# A helical minibinder against a Sphingobacterium DUF5018 domain-containing protein

Target sequence: MLLTFISNQSKSILLLSLSILALAQSCKTEYVDFPYNEIESFSIEDPAGNPLHASIVGDKIMVYWPPLVEQPETVTPTIAISERASIQPASGTPVSIASNEPINYTVTAQDGTKKTYTLVFNYNQPILIANITDQQYVTGDIDYTYAFFRVSGQNIITDSLQTVAYLVDKDGMERKLNLATIKSTMITFSRSKATDPAPGLYRIKLVSGKYTVLTDQFEVVLLQPN

Starting binder sequence: DEKEERDRYILIFAAQTIGNLEEYKEFLENAGNPEEKEQILKQFKQYVKNFFELMARLFPDDNDPLAVAIIAPVLPVVDSVLAVARR

This is the structural model for those sequences.
């Protein structure tokens, strides 16, 4: 290895001067504690192990949960933050997402300043499409407990906690329907003779995730066997 | 006329009944245990019985062409559900 000791003092003085100027700027940076308190990345895994990467918007950690994927009771985020900062809860700490309580992450910069982020789950639901399958539903004088009304569509959430339907009469009065079968493309509703709606005009209001659809009007007709 | 409208409602009711009967295949396939399967099958058989009793009331003449047209497509659906139940 050649130590150039730069047998010429002029070259050594120049290189030393440049190094001093670089160090002086670096020394000013080290003289001031880092003020940065940002979340640089935030991710969680769904139950299948697929990564869900958050969008950081202001003080919101926004995670879009995939449609039709059951949310677990807890998640274990992987978090990157500003250099020399700390965060509470720490990266790799399980947190409960089952309650309505807000989930906050506080980042503390080296200089002690703090920023609090709120974890927000958004359901990334495609547009709900749903309508009645028939313009008339004909009831008979038959007592049975299965399927009466039918709705067909697209992007119906099959989780019964996220999908609910109502029978809406011509006056706007709503009665909750009991779901028999829930598929992404079809819903059927249970009934009994004792709870059948009176003959008349109705719509179905379907709430599935963040969308609400009011179907076309249909008629309930009572078939009179005699 | 009133007969044409009543016949149309009977045809709608019959078509809806076929759809409901076919749904029992899924109920039987998704049954979690033999007791649940047995209860589903019992309900299915009662539903079929009630349907044919209603048809007999609607059509006192067994040879009514409309009754024949309605019953014919129902029978293979009933058989297909019973086949699922035997698996």
């Amino acid at each position: 290895m050649l130590l150039t000791f730069i047998s010429n003092q002029s070259k050594s003085i120049l290189l030393l001067s440049l190094s001093i100027l670089a160090l002086a700027q670096s020394c000013k940076t080290e003289y001031v504690d880092f003020p940065y308190n940002e979340i640089e990345s935030f991710s969680i895994e769904d139950p299948a192990g697929n990564p869900l990467h958050a969008s950081i918007v202001g003080d919101k950690i926004m995670v879009y949960w995939p449609p039709l994927v059951e949310q677990p009771e807890t998640v274990t985020p992987t978090i990157a933050i500003s250099e020399r900062a700390s965060i509470q809860p720490a990266s790799g700490t399980p947190v409960s997402i089952a309650s309505n309580e807000p989930i906050n992450y506080t980042v503390t910069a080296q200089d002690g300043t703090k920023k609090t982020y709120t974890l927000v789950f958004n359901y990334n639901q495609p547009i709900l499409i749903a309508n009645i399958t028939d313009q008339q539903y004909v009831t008979g004088d038959i007592d049975y407990t299965y399927a009466f009304f039918r709705v067909s569509g697209q992007n119906i959430i099959t989780d019964s906690l996220q999908t609910v339907a109502y029978l809406v009469d011509k006056d706007g009065m709503e009665r909750k329907l009991n779901l028999a079968t829930i598929k992404s493309t079809m819903i059927t509703f249970s009934r009994s003779k004792a709870t059948d709606p009176a003959p008349g005009l109705y719509r179905i209001k379907l709430v599935s995730g963040k969308y609400t659809v009011l179907t076309d009007q249909f008629e309930v007709v009572l078939l009179q066997p005699n | 006329d009133e007969k044409e409208e009543r016949d149309r409602y009977i045809l709608i009711f019959a078509a809806q009944t076929i759809g409901n009967l076919e749904e029992y295949k899924e109920f039987l396939e998704n049954a979690g245990n033999p007791e649940e399967k047995e209860q589903i099958l019992k309900q299915f058989k009662q539903y079929v019985k009630n349907f044919f009793e209603l048809m007999a009331r609607l059509f006192p003449d067994d040879n009514d062409p409309l009754a024949v047209a309605i019953i014919a497509p129902v029978l293979p659906v009933v058989d297909s559900v019973l086949a699922v139940a035997r698996r």

The site on the target consists of strands and adjoining loops. Binder helix 1 runs from a nonpolar patch at target Val138, Val221 and Leu223 to a polar region around Arg150, Thr181, Lys183 and Thr188. Helix 2 follows the target loop from Asp141 to Tyr146. Residues numbered above 87 belong to the target; the others are the binder's unless stated.

All structures and outcomes here are computed, not measured. Each variant is made from and compared with the reference, the best design so far.

## Gln16 to Met, Glu23 to Ser

The predicted binding outlook for this pair is strongly negative. No reliable pose emerges. In the reference, Gln16 hydrogen-bonds to the backbone of target Gln136 and Val138, while Glu23 pairs with Arg150 and bonds to Thr181 and Thr188. Methionine lacks the amide and serine the charge and reach, so either could be responsible.

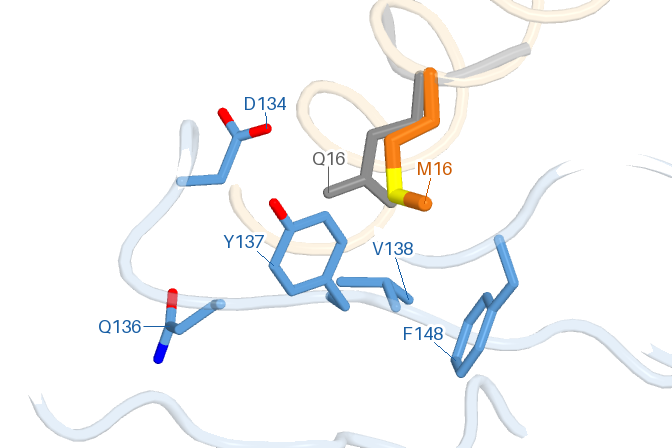
Gln16 to Met on the reference pose near Gln136 and Val138, with the old side chain gray, the new orange and target residues blue. Here and below, any dashes link polar atoms that lie close in one sampled model; the text follows the consensus of the predictions, so the two can differ.

## Tyr9 to Leu, Gly19 to Ala, Ser80 to Glu

Against the reference, the predicted advantage goes to this variant, which becomes the new reference. Leu9 keeps tyrosine's contacts with target Val138 and Val221, Ala19 still only grazes Arg150, and position 80 makes no lasting contact. The contacts leave the gain unexplained, although alanine may steady the helix.

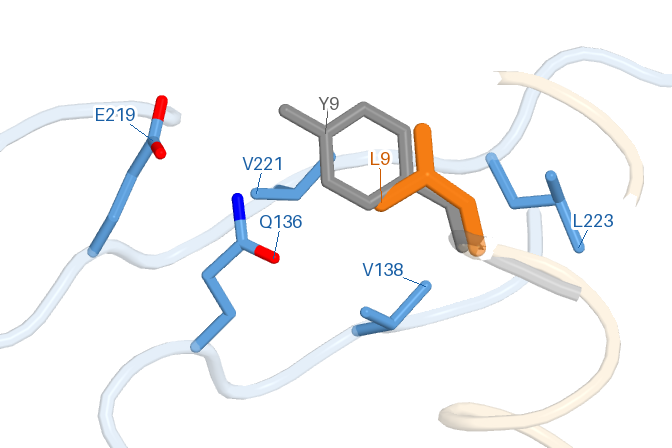
Tyr9 to Leu beside target Val138 and Val221.

## Asn20 to Ala, Phe27 to Gln

If we introduce these substitutions, we expect much looser binding. Reference Asn20 lies against target Ala147 and Phe148, and Phe27 also meets Phe148. The variant cannot be placed with confidence, perhaps because both changes uncover that ring.

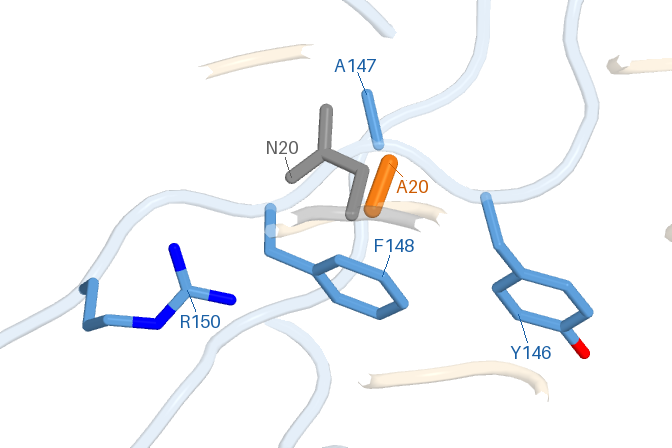
Asn20 to Ala on the reference pose, near target Ala147 and Phe148.

## Gln43 to Met, Leu58 to Lys

The computed outlook for this pair is negative. Met43 keeps target Tyr146 but loses Thr145. Lys58 trades packing against Leu223 and Pro225 for a hydrogen bond to the Leu223 backbone, and binder Ile10 leaves Leu223. A charge may suit this nonpolar patch poorly.

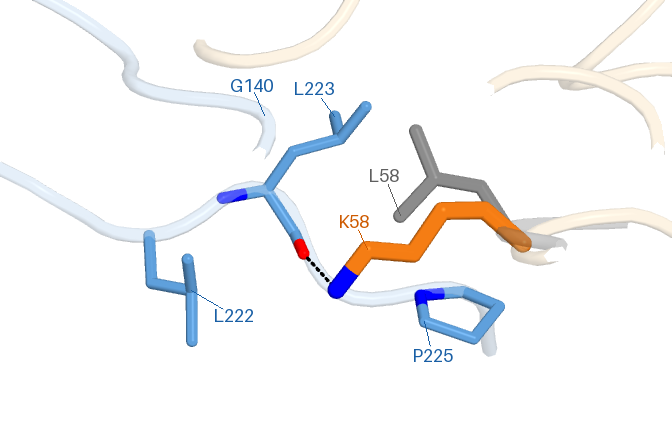
Leu58 to Lys near target Leu223 and Pro225, with the reference laid onto the new pose.

## Arg6 to Tyr, Glu23 to Pro, Phe27 to Ile

The reference holds a large predicted advantage over this variant, which has no dependable pose. At stake are Arg6's bond to the target Pro225 backbone, Glu23's polar network and Phe27's contact with Phe148. Proline may also distort helix 1.

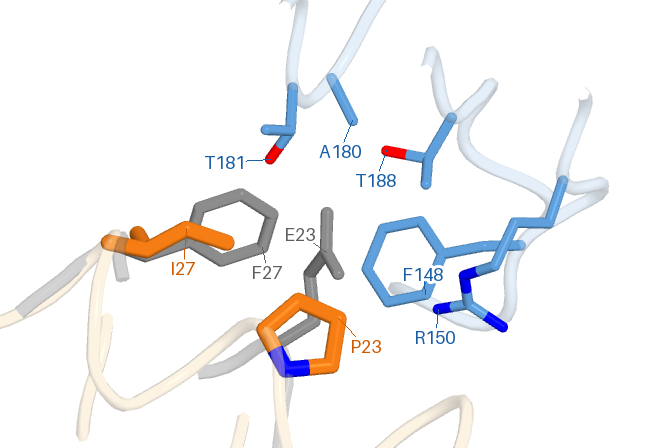
Glu23 to Pro and Phe27 to Ile on the reference pose, near target Phe148 and Arg150.

## Glu23 to Arg, Phe51 to Val

With these substitutions, we expect far weaker binding. No convincing pose is found. Arginine would put a positive charge beside target Arg150, plausibly turning attraction into repulsion. Phe51 only brushes Ile142, but shrinking it could disturb the binder's fold.

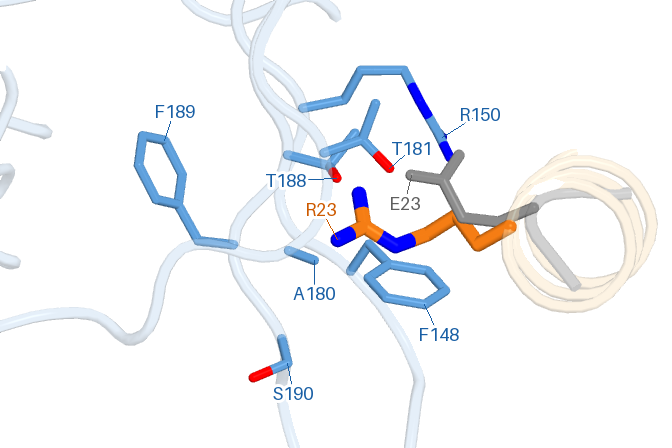
Glu23 to Arg on the reference pose, near target Arg150, Thr181 and Thr188.

## Phe27 to Leu, Gln43 to Phe

The predicted outlook for this pair is strongly positive, and the variant becomes the reference. Leu27 keeps target Phe148 and adds Ala180, while Phe43 rests against Tyr146 and gives up Thr145. Binder Tyr24 gains contact with Phe148 and a bond to the Tyr146 backbone. A better fit around these rings probably outweighs losses at binder Leu54 and Arg57, though neither substitution can be credited alone.

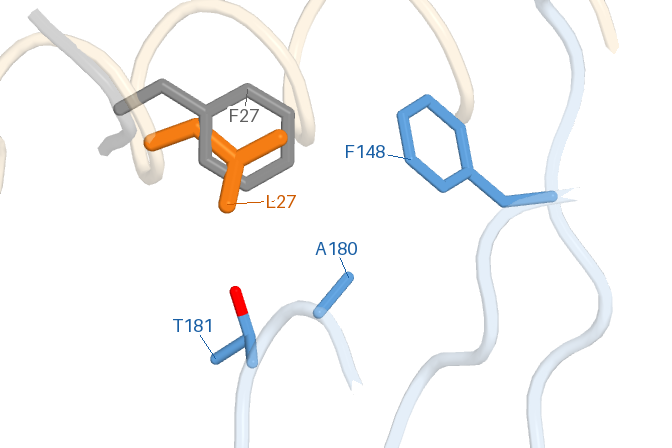
Phe27 to Leu beside target Phe148 and Ala180.

## Tyr24 to Trp, Leu54 to Tyr

Against this pair, the reference has the predicted advantage. The pose changes: position 24 moves from target Tyr146 and Phe148 to target Ser55 and Val57, and position 54 from Gly140 to target Pro66 and Pro67. The larger side chains may not fit the original site together.

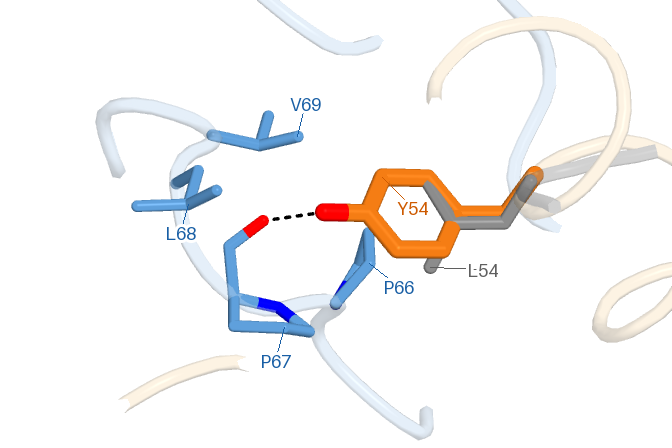
Leu54 to Tyr near target Pro66 and Pro67, with the reference laid onto the new pose.

## Gln16 to Asn, Asn20 to Asp

If we make these substitutions, predicted binding holds about steady, and the reference stays. Asn16 preserves the backbone bonds to target Gln136 and Val138. Asp20 keeps asparagine's contacts and adds a salt bridge to Arg150, but binder Glu23 loses its own, so the effects may cancel.

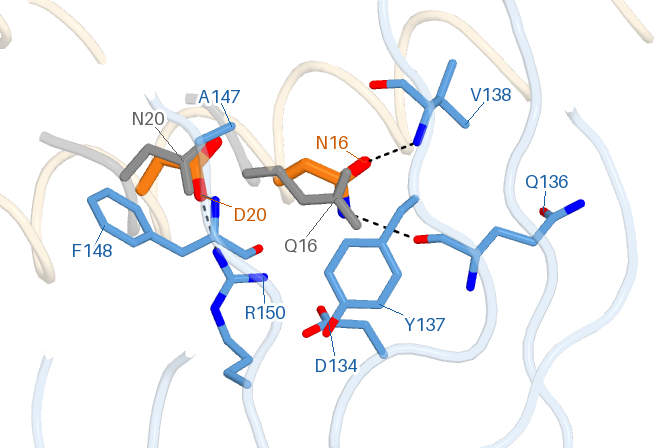
Gln16 to Asn and Asn20 to Asp near target Gln136, Val138, Phe148 and Arg150.

## Gln46 to His, Leu54 to Phe

The computed outlook for this pair is neutral, and neither is kept. His46 meets target Tyr146 as glutamine does. Phe54 reaches beyond Gly140 to Ile142, Leu223 and Pro225, so a ring fits here, though the added contact brings no evident gain.

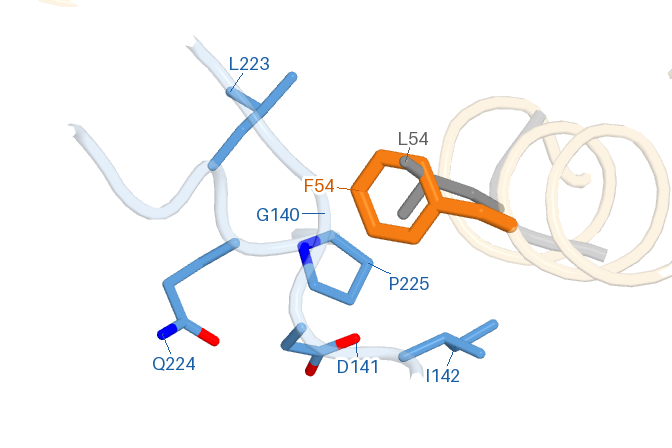
Leu54 to Phe among target Gly140, Ile142, Leu223 and Pro225.

## Leu27 to Val, Gln46 to Phe

Predicted binding favors the reference over this variant. The shorter Val27 keeps target Phe148 but misses Ala180. Phe46 leaves Tyr146 and merely skims Asp143 and Thr145. Either loss of packing could explain the decline.

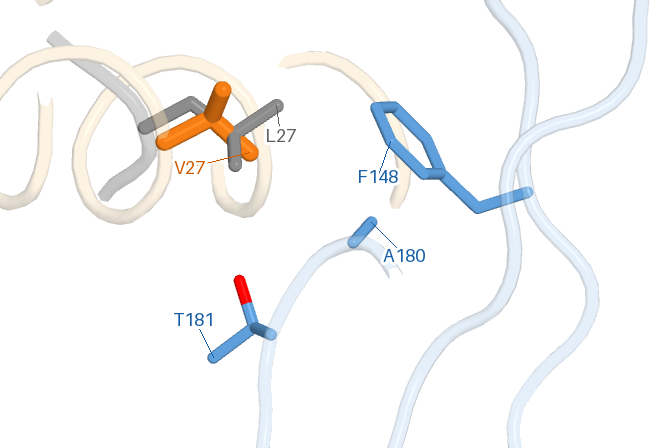
Leu27 to Val near target Phe148 and Ala180.

## Ile10 to Leu, Leu54 to Ile

With these isomer swaps, we expect little change in binding, and the reference stands. Leu10 still meets target Leu223, and Ile54 adds Ile142 to Gly140. Both positions seem to tolerate a different nonpolar shape.

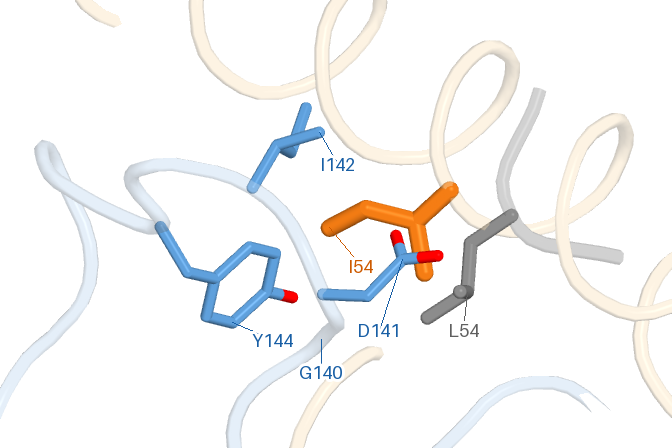
Leu54 to Ile beside target Gly140 and Ile142.

## Glu23 to Thr, Glu26 to Asp, Arg57 to Lys

The predicted outlook for this set is negative. Thr23 still touches target Phe148 and Thr188 but loses glutamate's salt bridge and hydrogen bonds. Asp26 stays paired with Lys183, whereas Lys57 drops the bridge to Asp141. The missing polar contacts are a likely cause.

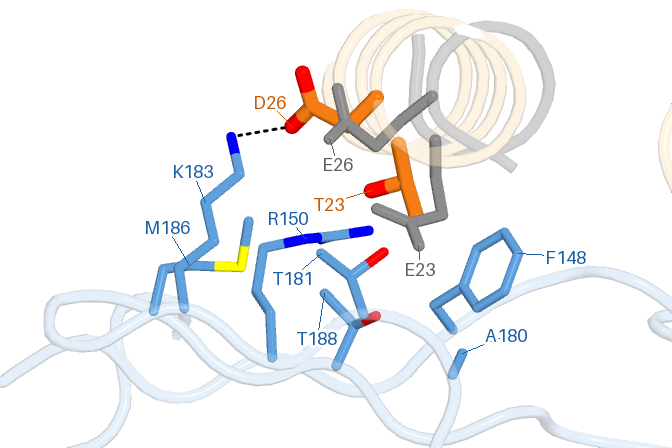
Glu23 to Thr and Glu26 to Asp near target Arg150, Lys183 and Thr188.

## Phe43 to Asn, Asn50 to Val, Glu53 to Asp

Against this variant, the reference leads widely in predicted binding. Asn43 still meets target Tyr146, but without a ring. Val50 settles against Tyr144 and Thr145, and Asp53 loses a marginal contact with Ile142. The effects appear to reach helix 1, where Leu9 leaves Val138, Asn20 loses its bond to the Phe148 backbone and Glu23 its salt bridge.

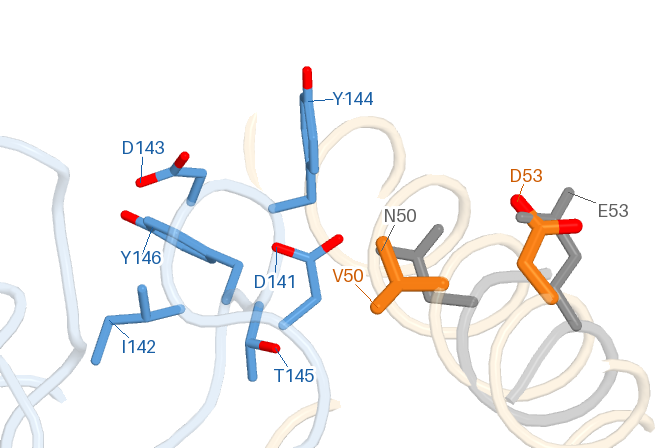
Asn50 to Val and Glu53 to Asp along target Asp141 to Tyr146.

## Asn20 to Glu, Glu23 to Val, Leu54 to Ala

If we introduce this set, we expect much looser binding. The pose shifts. Glu20 lacks asparagine's bond to the target Phe148 backbone, Val23 touches Arg150 and Met186 with no charge to offer, and Ala54 loses Gly140. Removing these polar anchors plausibly lets helix 1 slip.

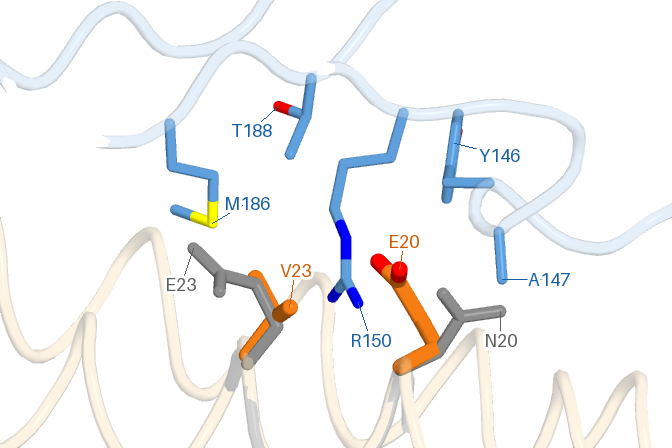
Glu23 to Val and Asn20 to Glu near target Ala147, Arg150 and Met186, with the reference laid onto the new pose.

## Phe13 to Val, Phe43 to His, Asn50 to Arg

The modelled outlook for this set is strongly negative. Val13 keeps target Val138 but exchanges Leu223 for Tyr144, and His43 leaves Tyr146. Arg50 gains a salt bridge to Asp143, apparently too little to offset the lost packing and the backbone bonds lost by binder Gln16 and Asn20.

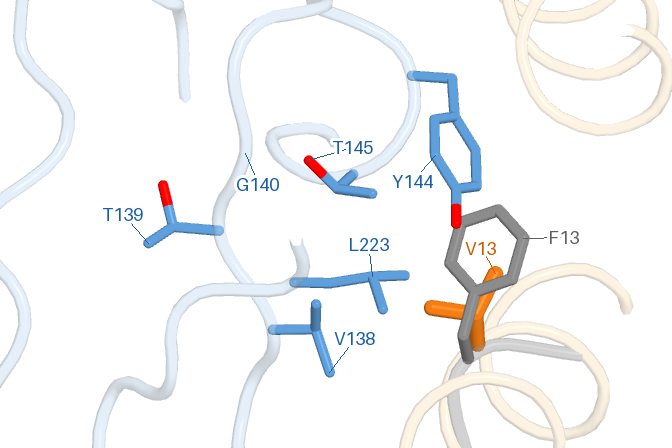
Phe13 to Val near target Val138, Tyr144 and Leu223.

## Asn20 to Leu, Gln46 to Lys

The predicted advantage lies heavily with the reference over this pair. Leucine's side chain cannot hydrogen-bond to the target Phe148 backbone and meets Tyr146 instead, while Lys46 loses Tyr146. Binder Tyr24 also loses its backbone bond there, suggesting a poorer fit along the loop.

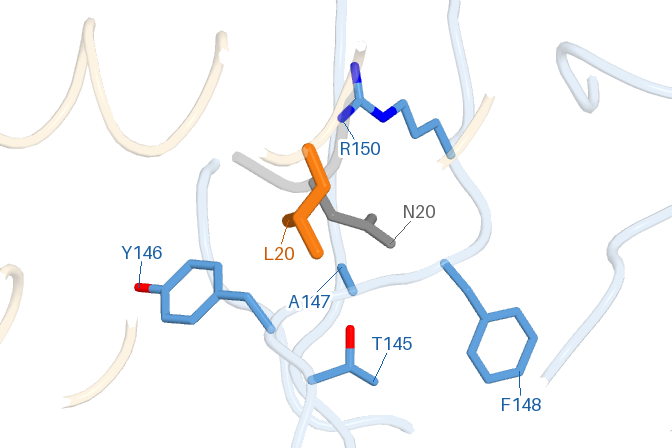
Asn20 to Leu near target Tyr146, Ala147 and Phe148.

## Phe13 to Tyr, Asn33 to Ser, Arg57 to Lys

With these substitutions, we expect similar binding, and none is kept. Tyr13 retains target Val138 and Leu223 and adds a hydrogen bond to Asp143. Position 33 has no stable target contact. Lys57 again loses Asp141, suggesting that this bridge is dispensable or offset by new bonds.

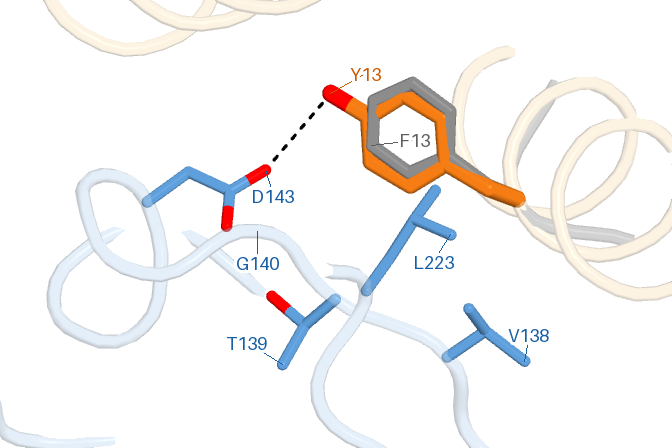
Phe13 to Tyr near target Val138, Asp143 and Leu223.

## The resulting design

The best design overall: DEKEERDRLILIFAAQTIANLEEYKELLENAGNPEEKEQILKFFKQYVKNFFELMARLFPDDNDPLAVAIIAPVLPVVDEVLAVARR

It carries Tyr9 to Leu, Gly19 to Ala, Phe27 to Leu, Gln43 to Phe and Ser80 to Glu. Its interface is modelled with confidence, and its predicted binding is far better than the starting design's.

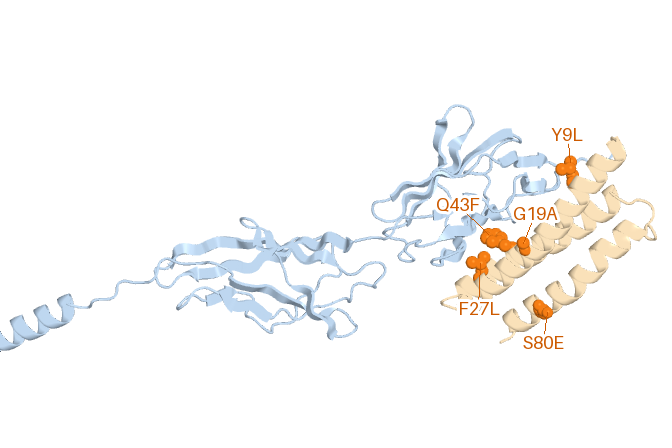
The final complex, with the target pale blue, the binder pale orange and substituted side chains as orange spheres.

## What this target wants from a binder

The predictions favor an interface carried mainly by helix 1, although grouped substitutions make each position's role an inference. Nonpolar side chains at binder positions 9, 10 and 12, with a ring at 13, cover the patch around target Val138 and Leu223. Gln or Asn at 16 and Asn or Asp at 20 bond to the target backbone. Glu23 engages Arg150 and the nearby threonines, and an acid at 26 pairs with Lys183.

Around target Tyr146, Phe148 and Ala180, the favored binder residues are Tyr24, Leu27 and Phe43. Position 54 accepts Leu, Ile or Phe, and leucine suits 58.

The predictions argue against nonpolar side chains at 16 or 20, replacing Glu23, shrinking Phe13, Leu27 or Phe43, and placing a charge at 58. They give little reward for a new contact that comes at the cost of the backbone bonds or the packing around the target's aromatic rings.